Q: What chemical problem does this site pose?

A: The target, a transposase zinc-ribbon domain-containing protein from a Deltaproteobacteria bacterium, presents hydrophobic side chains interspersed with arginines. A binder has to cover the nonpolar patches while accommodating the positive charge beside them. All structures and outcomes here come from structure prediction, with no binding measured.

Q: The target sequence is: MLYNKKQQNDYPLYEDMRRDPNENRCVELLRTIRWPEGVKCPRCGGEHIIKVGHIRVFPEHKRYYCSYCRYTFSDTSMTVFHGSRLSLHKWFDAIVLWTKGSSAMDIKNRLHVTYKTAWRIRHLLQEDTLAQEISQKLLKEN

The starting minibinder is: SLAELRKELEKVRKEFEKKQIPAAVLLFDADEDYERAEWLYFEQGATKEQIEAARKKRDAIKAAVDKKYGPNRKPLDEMEAKVKAAEAQ

Computed backbone of the complex, before any changes:
Amino acid sequence: MLYNKKQQNDYPLYEDMRRDPNENRCVELLRTIRWPEGVKCPRCGGEHIIKVGHIRVFPEHKRYYCSYCRYTFSDTSMTVFHGSRLSLHKWFDAIVLWTKGSSAMDIKNRLHVTYKTAWRIRHLLQEDTLAQEISQKLLKEN
Amino acid sequence: SLAELRKELEKVRKEFEKKQIPAAVLLFDADEDYERAEWLYFEQGATKEQIEAARKKRDAIKAAVDKKYGPNRKPLDEMEAKVKAAEAQ
Repeated sequence: MLYNKKQQNDYPLYEDMRRDPNENRCVELLRTIRWPEGVKCPRCGGEHIIKVGHIRVFPEHKRYYCSYCRYTFSDTSMTVFHGSRLSLHKWFDAIVLWTKGSSAMDIKNRLHVTYKTAWRIRHLLQEDTLAQEISQKLLKEN
Repeated sequence: SLAELRKELEKVRKEFEKKQIPAAVLLFDADEDYERAEWLYFEQGATKEQIEAARKKRDAIKAAVDKKYGPNRKPLDEMEAKVKAAEAQ
């Protein structure tokens, strides 16, 4: 009993994400990592950002407009997540699995995607610095 | 005073941003419509003619928005410069 209880809280953010898949919490973490001092334009670094609602596929993700360089972007723009129909909480789960050396088959089974999709996810995550930062935040110990 | 200049800058910025919202919405909707067309083409068997038509529509909308709503940043840039100069004194 005590032996098994030690591992339940080793990674509190990841375990919370797993227990309560919440896209808002995932996108909030992504914003914190990408823009710790507030949203900035990923193209020009400008700080004059207008909020223009939410993207259609994931209403939890915000739409922004840079009034300086006129770039339209969302929380996932210029990341490996952009354009994906896979939610951030599934992407984050895939990132943790990939960090632990899990196979494409393990990712397929966990995310309920095709093997081809799982293999593509692993390929996209290779050497991706944002994925490494997310993994570090999710796997931060107590 | 610097405090009065900062208040005026915020007023000018809000007016500028308010004028940009219709353009930003049109640009975003055009991009999201094209992203859906990409998904239909690559994932759902839509034709090359369908994605090409969607690309042309997006590009036409972006060009029209640029022509109609191109931002006039001059009042904001001038006010930002006034505040920056006052902060340096």

What does tyrosine in place of the binder's Arg36 do?

A: Arg36, on the first helix, sits near the like charge of target Arg85. The replacement is predicted to bind better and becomes the current lead. The pose shifts, Tyr36 lies against target Ser84 and Arg85, and binder Asp33 forms a salt bridge with Arg85. Exchanging repulsion for packing probably helps.

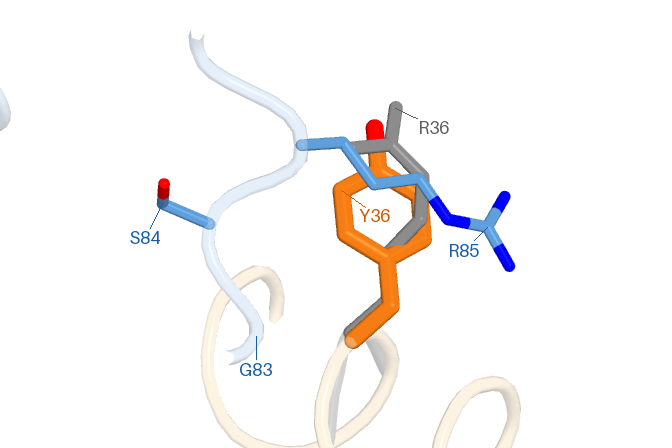
Tyrosine (orange) in place of Arg36 (gray), with target Gly83, Ser84 and Arg85 (blue) and the old binder laid onto the new pose. Here and below, any dashes link polar atoms that lie close in one sampled model; some don't hold up in repeat predictions, and the text doesn't count them.

Q: What about tryptophan in place of Phe28, with isoleucine in place of Arg73?

A: Phe28, on the first helix, nestles among target Ile55, Arg63, Thr72, Phe73, Ser74 and His82; Arg73, on the third, rests against target Arg70. The calculation disfavors the pair. Trp28 keeps those neighbors except His82, and Ile73 still touches Arg70. The larger ring may fit less well, though either replacement could be responsible.

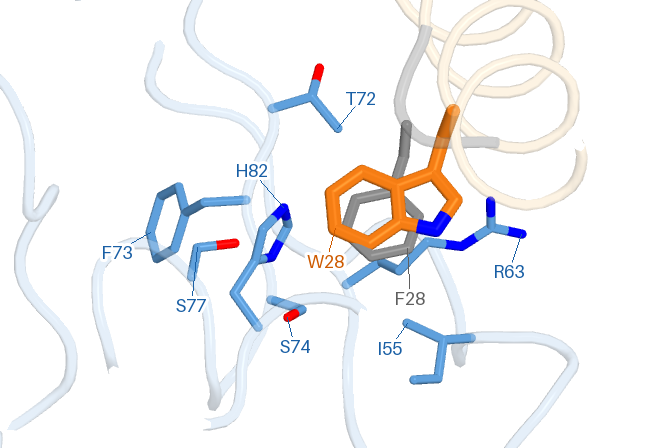
Tryptophan in place of Phe28, with target Ile55, Arg63, Thr72, Phe73, Ser74 and His82.

Q: And alanine in place of Ile21?

A: Ile21, on the first helix, contacts target Val52. This variant is a poorer predicted binder. Ala21 has no steady partner and the pose shifts, suggesting that the larger hydrophobic side chain helps seat the helix.

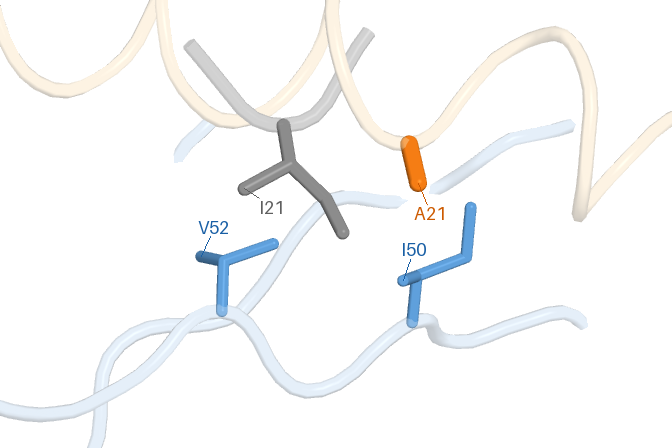
Alanine in place of Ile21, with target Ile50 and Val52.

Q: How about lysine in place of Glu17 and glutamine in place of Glu32?

A: On the first helix, Glu17 leans on target Ile50, while Glu32 grazes target Val57, His82, Gly83 and Arg85. The design is predicted to bind far worse. Lys17 makes no steady contact, and Gln32 only brushes target Ile55. Removing two acids and adding a base plausibly suits this positive surface badly.

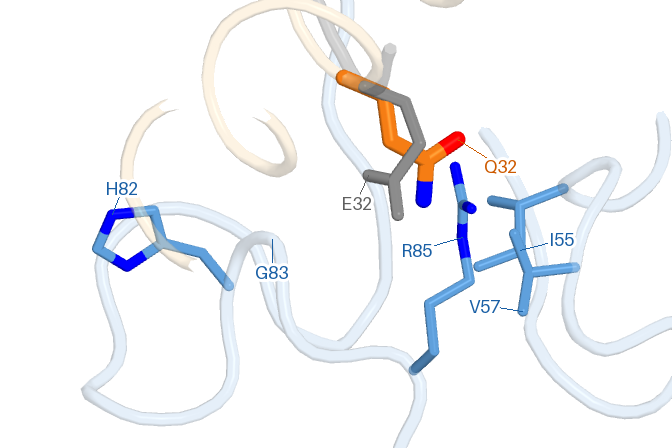
Glutamine in place of Glu32, with target Ile55, Val57, His82, Gly83 and Arg85.

Q: What follows from arginine in place of Asp66 and glutamine in place of Arg73?

A: Asp66, on the second helix, has no steady target contact in the current lead; Arg73 still adjoins target Arg70. The calculation favors this pair, and both carry forward. Gln73 hydrogen-bonds to Arg70, while Arg66 finds no partner. Relief of repulsion is a likely reason, although neither replacement is tested alone.

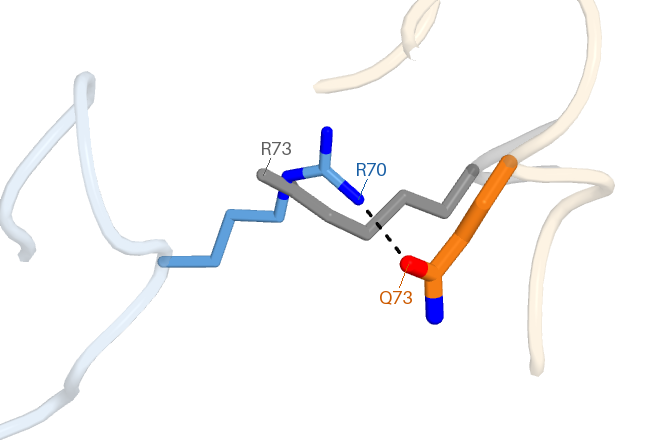
Glutamine in place of Arg73, with target Arg70 and the old binder laid onto the new pose.

Q: And tyrosine in place of both Phe16 and Glu17?

A: Phe16 lies against target Arg70; Glu17 now touches target Tyr65 and hydrogen-bonds to Ser67. The pair is predicted to be strongly deleterious. Tyr17 spreads over target Tyr65, Ser67, Tyr68 and Arg70, but Tyr16 scarcely reaches Arg70. The added packing may not repay the lost charge, hydrogen bond and Phe16 contact.

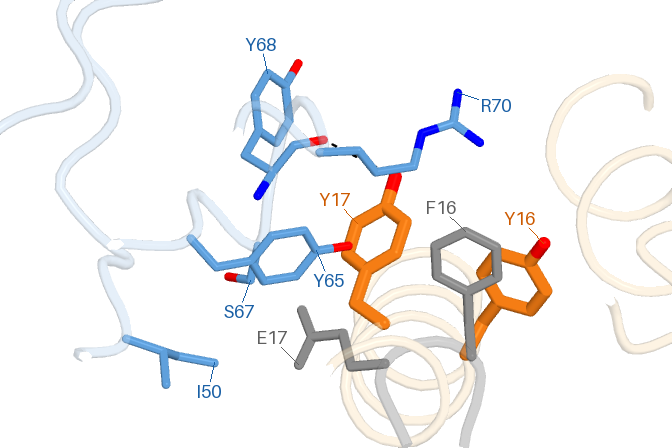
Tyrosine in place of Phe16 and Glu17, with target Ile50, Tyr65, Ser67, Tyr68 and Arg70.

Q: What of glutamine in place of Asp29 and glutamate in place of Phe42?

A: Both sit on the first helix: Asp29 forms salt bridges with target Arg56 and Arg63, and Phe42 covers target Lys116 and Arg120. Together the replacements are predicted to be neutral, so the current lead stays. Gln29 hydrogen-bonds to Arg56 and Glu42 pairs with Arg120, so the new salt bridge may offset the losses.

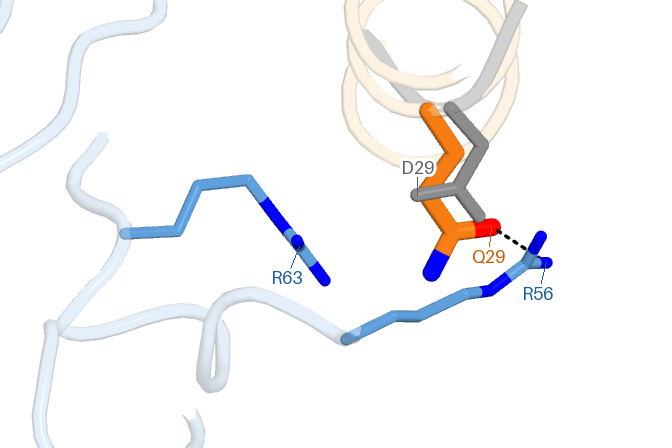
Glutamine in place of Asp29, with target Arg56 and Arg63.

Q: And alanine in place of Val25?

A: Val25, a helical turn from Ile21, meets target Val52 and Arg63. The variant is predicted to bind worse. Ala25 only grazes Arg63, and is probably too small to fill the space.

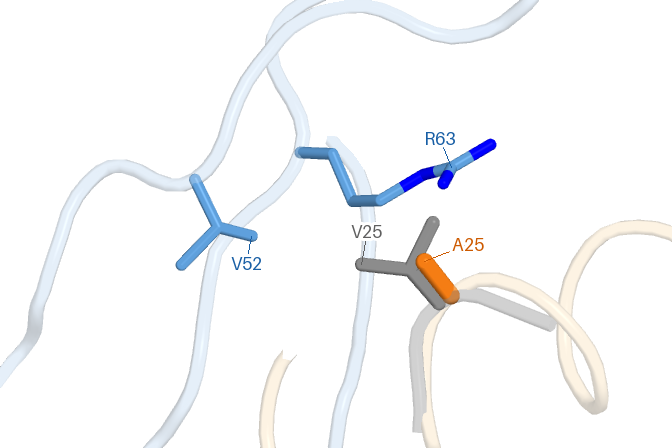
Alanine in place of Val25, with target Val52 and Arg63.

Q: How does leucine in place of Phe16 fare with tyrosine in place of Phe28?

A: Phe16 contacts target Arg70, and Phe28 contacts target Ile55, Arg63, Thr72, Phe73 and Ser74. The result is a poorer predicted binder. Tyr28 keeps those contacts and adds a hydrogen bond to Ser74, while Leu16 loses Arg70. Losing an aromatic ring beside arginine, or burying a hydroxyl, could be the cost.

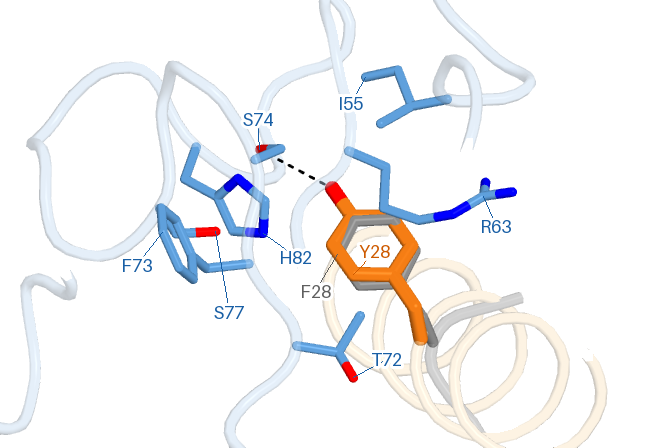
Tyrosine in place of Phe28, with target Ile55, Arg63, Thr72, Phe73 and Ser74.

Q: What about methionine in place of Phe28?

A: Phe28 starts with the same neighbors. The calculation shows no clear preference, and phenylalanine stays. Met28 touches only target Arg63 and Thr72, while binder Glu32 gains contact with target Ile55 and a salt bridge to Arg63. Those gains may compensate, so the ring does not appear essential.

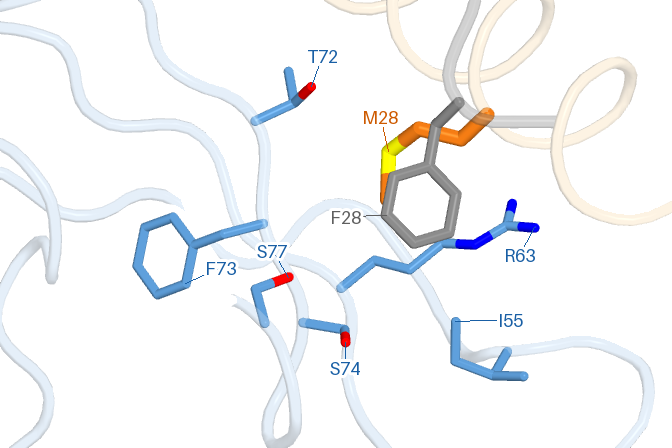
Methionine in place of Phe28, with target Ile55, Arg63, Thr72, Phe73 and Ser74.

Q: And leucine in place of Glu32, with aspartate in place of Glu35?

A: Glu32 pairs with target Arg56 and hydrogen-bonds to the Val57 backbone; Glu35 hydrogen-bonds to target His82 and touches Gly83. The combination is predicted to be beneficial and becomes the current lead. Leu32 rests on target Ile55, and Asp35 on Gly83. Binder Phe28, Tyr36 and Glu38 gain target His82, Phe58 and Arg120, respectively. Improved packing may outweigh the lost polar bonds, but the credit cannot be divided.

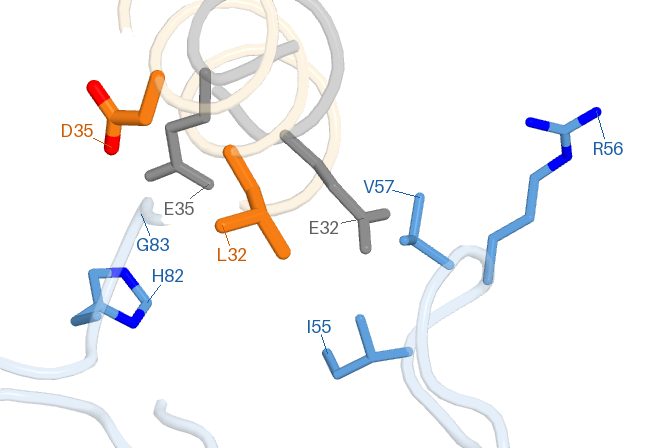
Leucine in place of Glu32 and aspartate in place of Glu35, with target Ile55, Arg56, Val57, His82 and Gly83.

Q: What happens with arginine in place of Ala24 and glycine in place of Ala46?

A: Ala24, on the first helix, touches target Tyr65; Ala46, in a loop, has no steady partner. Predicted binding is about the same, and neither is kept. Arg24 reaches target Tyr65 and Arg70, while Gly46 stays unengaged. A new salt bridge from binder Glu17 to Arg70 may balance the repulsion between the arginines.

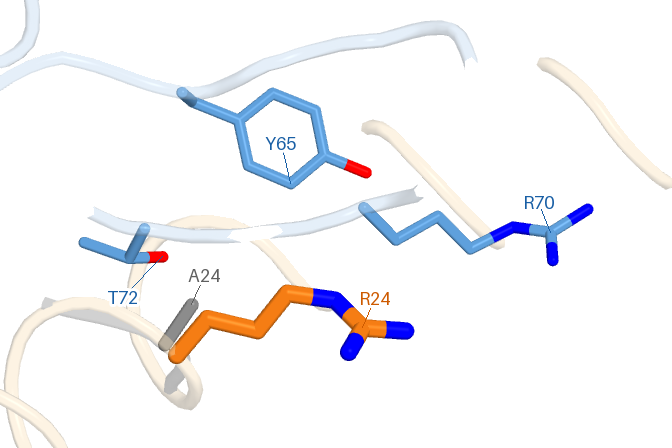
Arginine in place of Ala24, with target Tyr65, Arg70 and Thr72.

Q: And aspartate in place of Gln20?

A: Gln20, on the first helix, just brushes target Tyr65. This replacement is predicted to be neutral and is left out. Asp20 hydrogen-bonds to Tyr65, but binder Gln73 and Leu76 lose target Arg70, perhaps cancelling the gain.

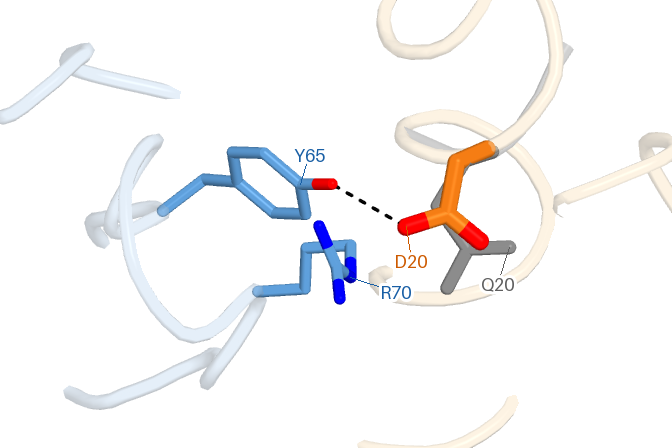
Aspartate in place of Gln20, with target Tyr65 and Arg70.

Q: What if a trial combines aspartate in place of Gln20 with arginine in place of Ala24?

A: Both original residues meet target Tyr65, Gln20 only lightly. The calculation neither favors nor disfavors the pair, leaving the current lead unchanged. Both new side chains contact Tyr65, Asp20 with a hydrogen bond, but losses at target Phe58, Arg70 and Arg120 may offset this.

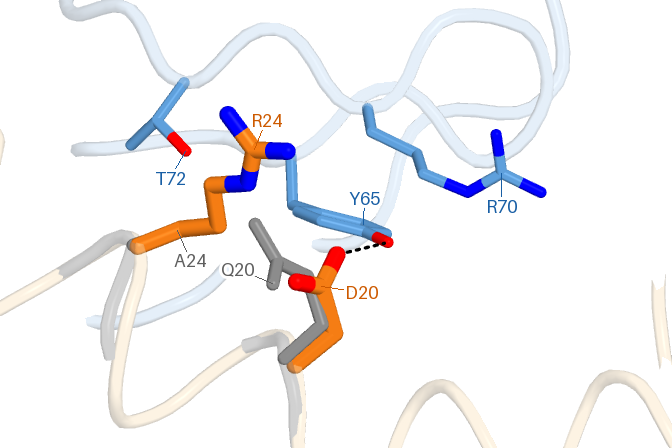
Aspartate in place of Gln20 and arginine in place of Ala24, with target Tyr65, Arg70 and Thr72.

Q: How about glycine in place of Ile21 and leucine in place of Phe42?

A: Ile21 sits against target Val52 and Tyr65; Phe42 covers target Lys116 and Arg120, with a backbone hydrogen bond to Lys116. This design is predicted to bind worse. Gly21 loses its contacts and Leu42 keeps only Arg120. Reduced packing at either position could explain it, and glycine may also loosen the helix.

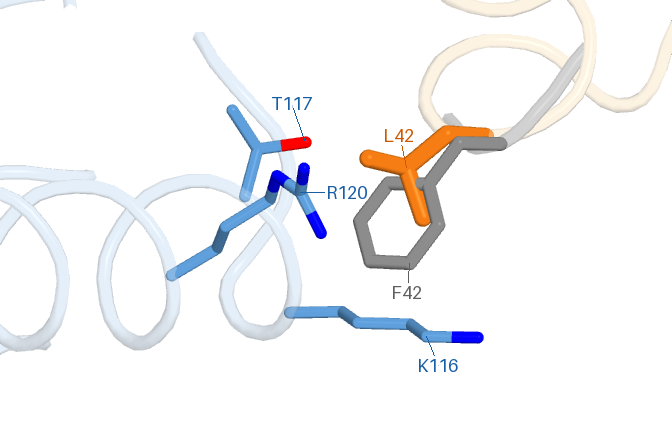
Leucine in place of Phe42, with target Lys116, Thr117 and Arg120.

Q: And arginine in place of Ala24 by itself?

A: Ala24 still touches target Tyr65. The variant is a comparable predicted binder and is not adopted. Arg24 adds contact with the like-charged target Arg70, while binder Glu17 trades target Tyr65 and Ser67 for Arg70, which binder Phe16 releases. The contacts seem redistributed without net gain.

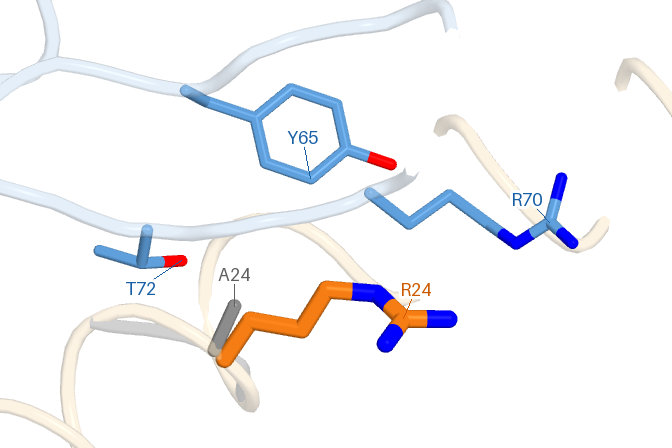
Arginine in place of Ala24, with target Tyr65, Arg70 and Thr72.

Q: Which design is best overall?

A: The one carrying Leu32, Asp35, Tyr36, Arg66 and Gln73. It is predicted to bind far better than the start, with a confidently modelled interface.

Its sequence is: SLAELRKELEKVRKEFEKKQIPAAVLLFDADLDYDYAEWLYFEQGATKEQIEAARKKRDAIKAAVRKKYGPNQKPLDEMEAKVKAAEAQ

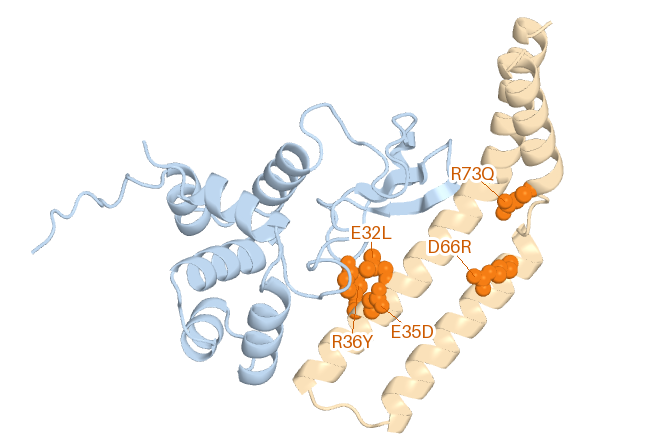
The final complex, with the target pale blue, the binder pale orange and side chains differing from the start as orange spheres.

Q: What does this target want from a binder?

A: The predictions favor a long helix with a substantial hydrophobic face. Binder Ile21 and Val25 cover target Val52, and shrinking either to alanine is disfavored. Position 28 accepts phenylalanine or methionine, and Leu32, favored together with Asp35, meets target Ile55.

Beside the target's arginines, the favored design places aromatic, neutral polar or acidic groups. Binder Tyr36 meets Arg85; Phe16, Gln73, Asp77 and Glu80 surround Arg70; Asp29 pairs with Arg63; and Glu38, Trp39 and Phe42 engage Arg120. Of these, only Tyr36 is tested alone.

The predictions argue against arginine at 36 and, less certainly because the replacements are paired, against arginine at 73, larger rings at 28, or giving up Phe16 or Glu17. Extra contacts at 20 and 24 bring no predicted gain.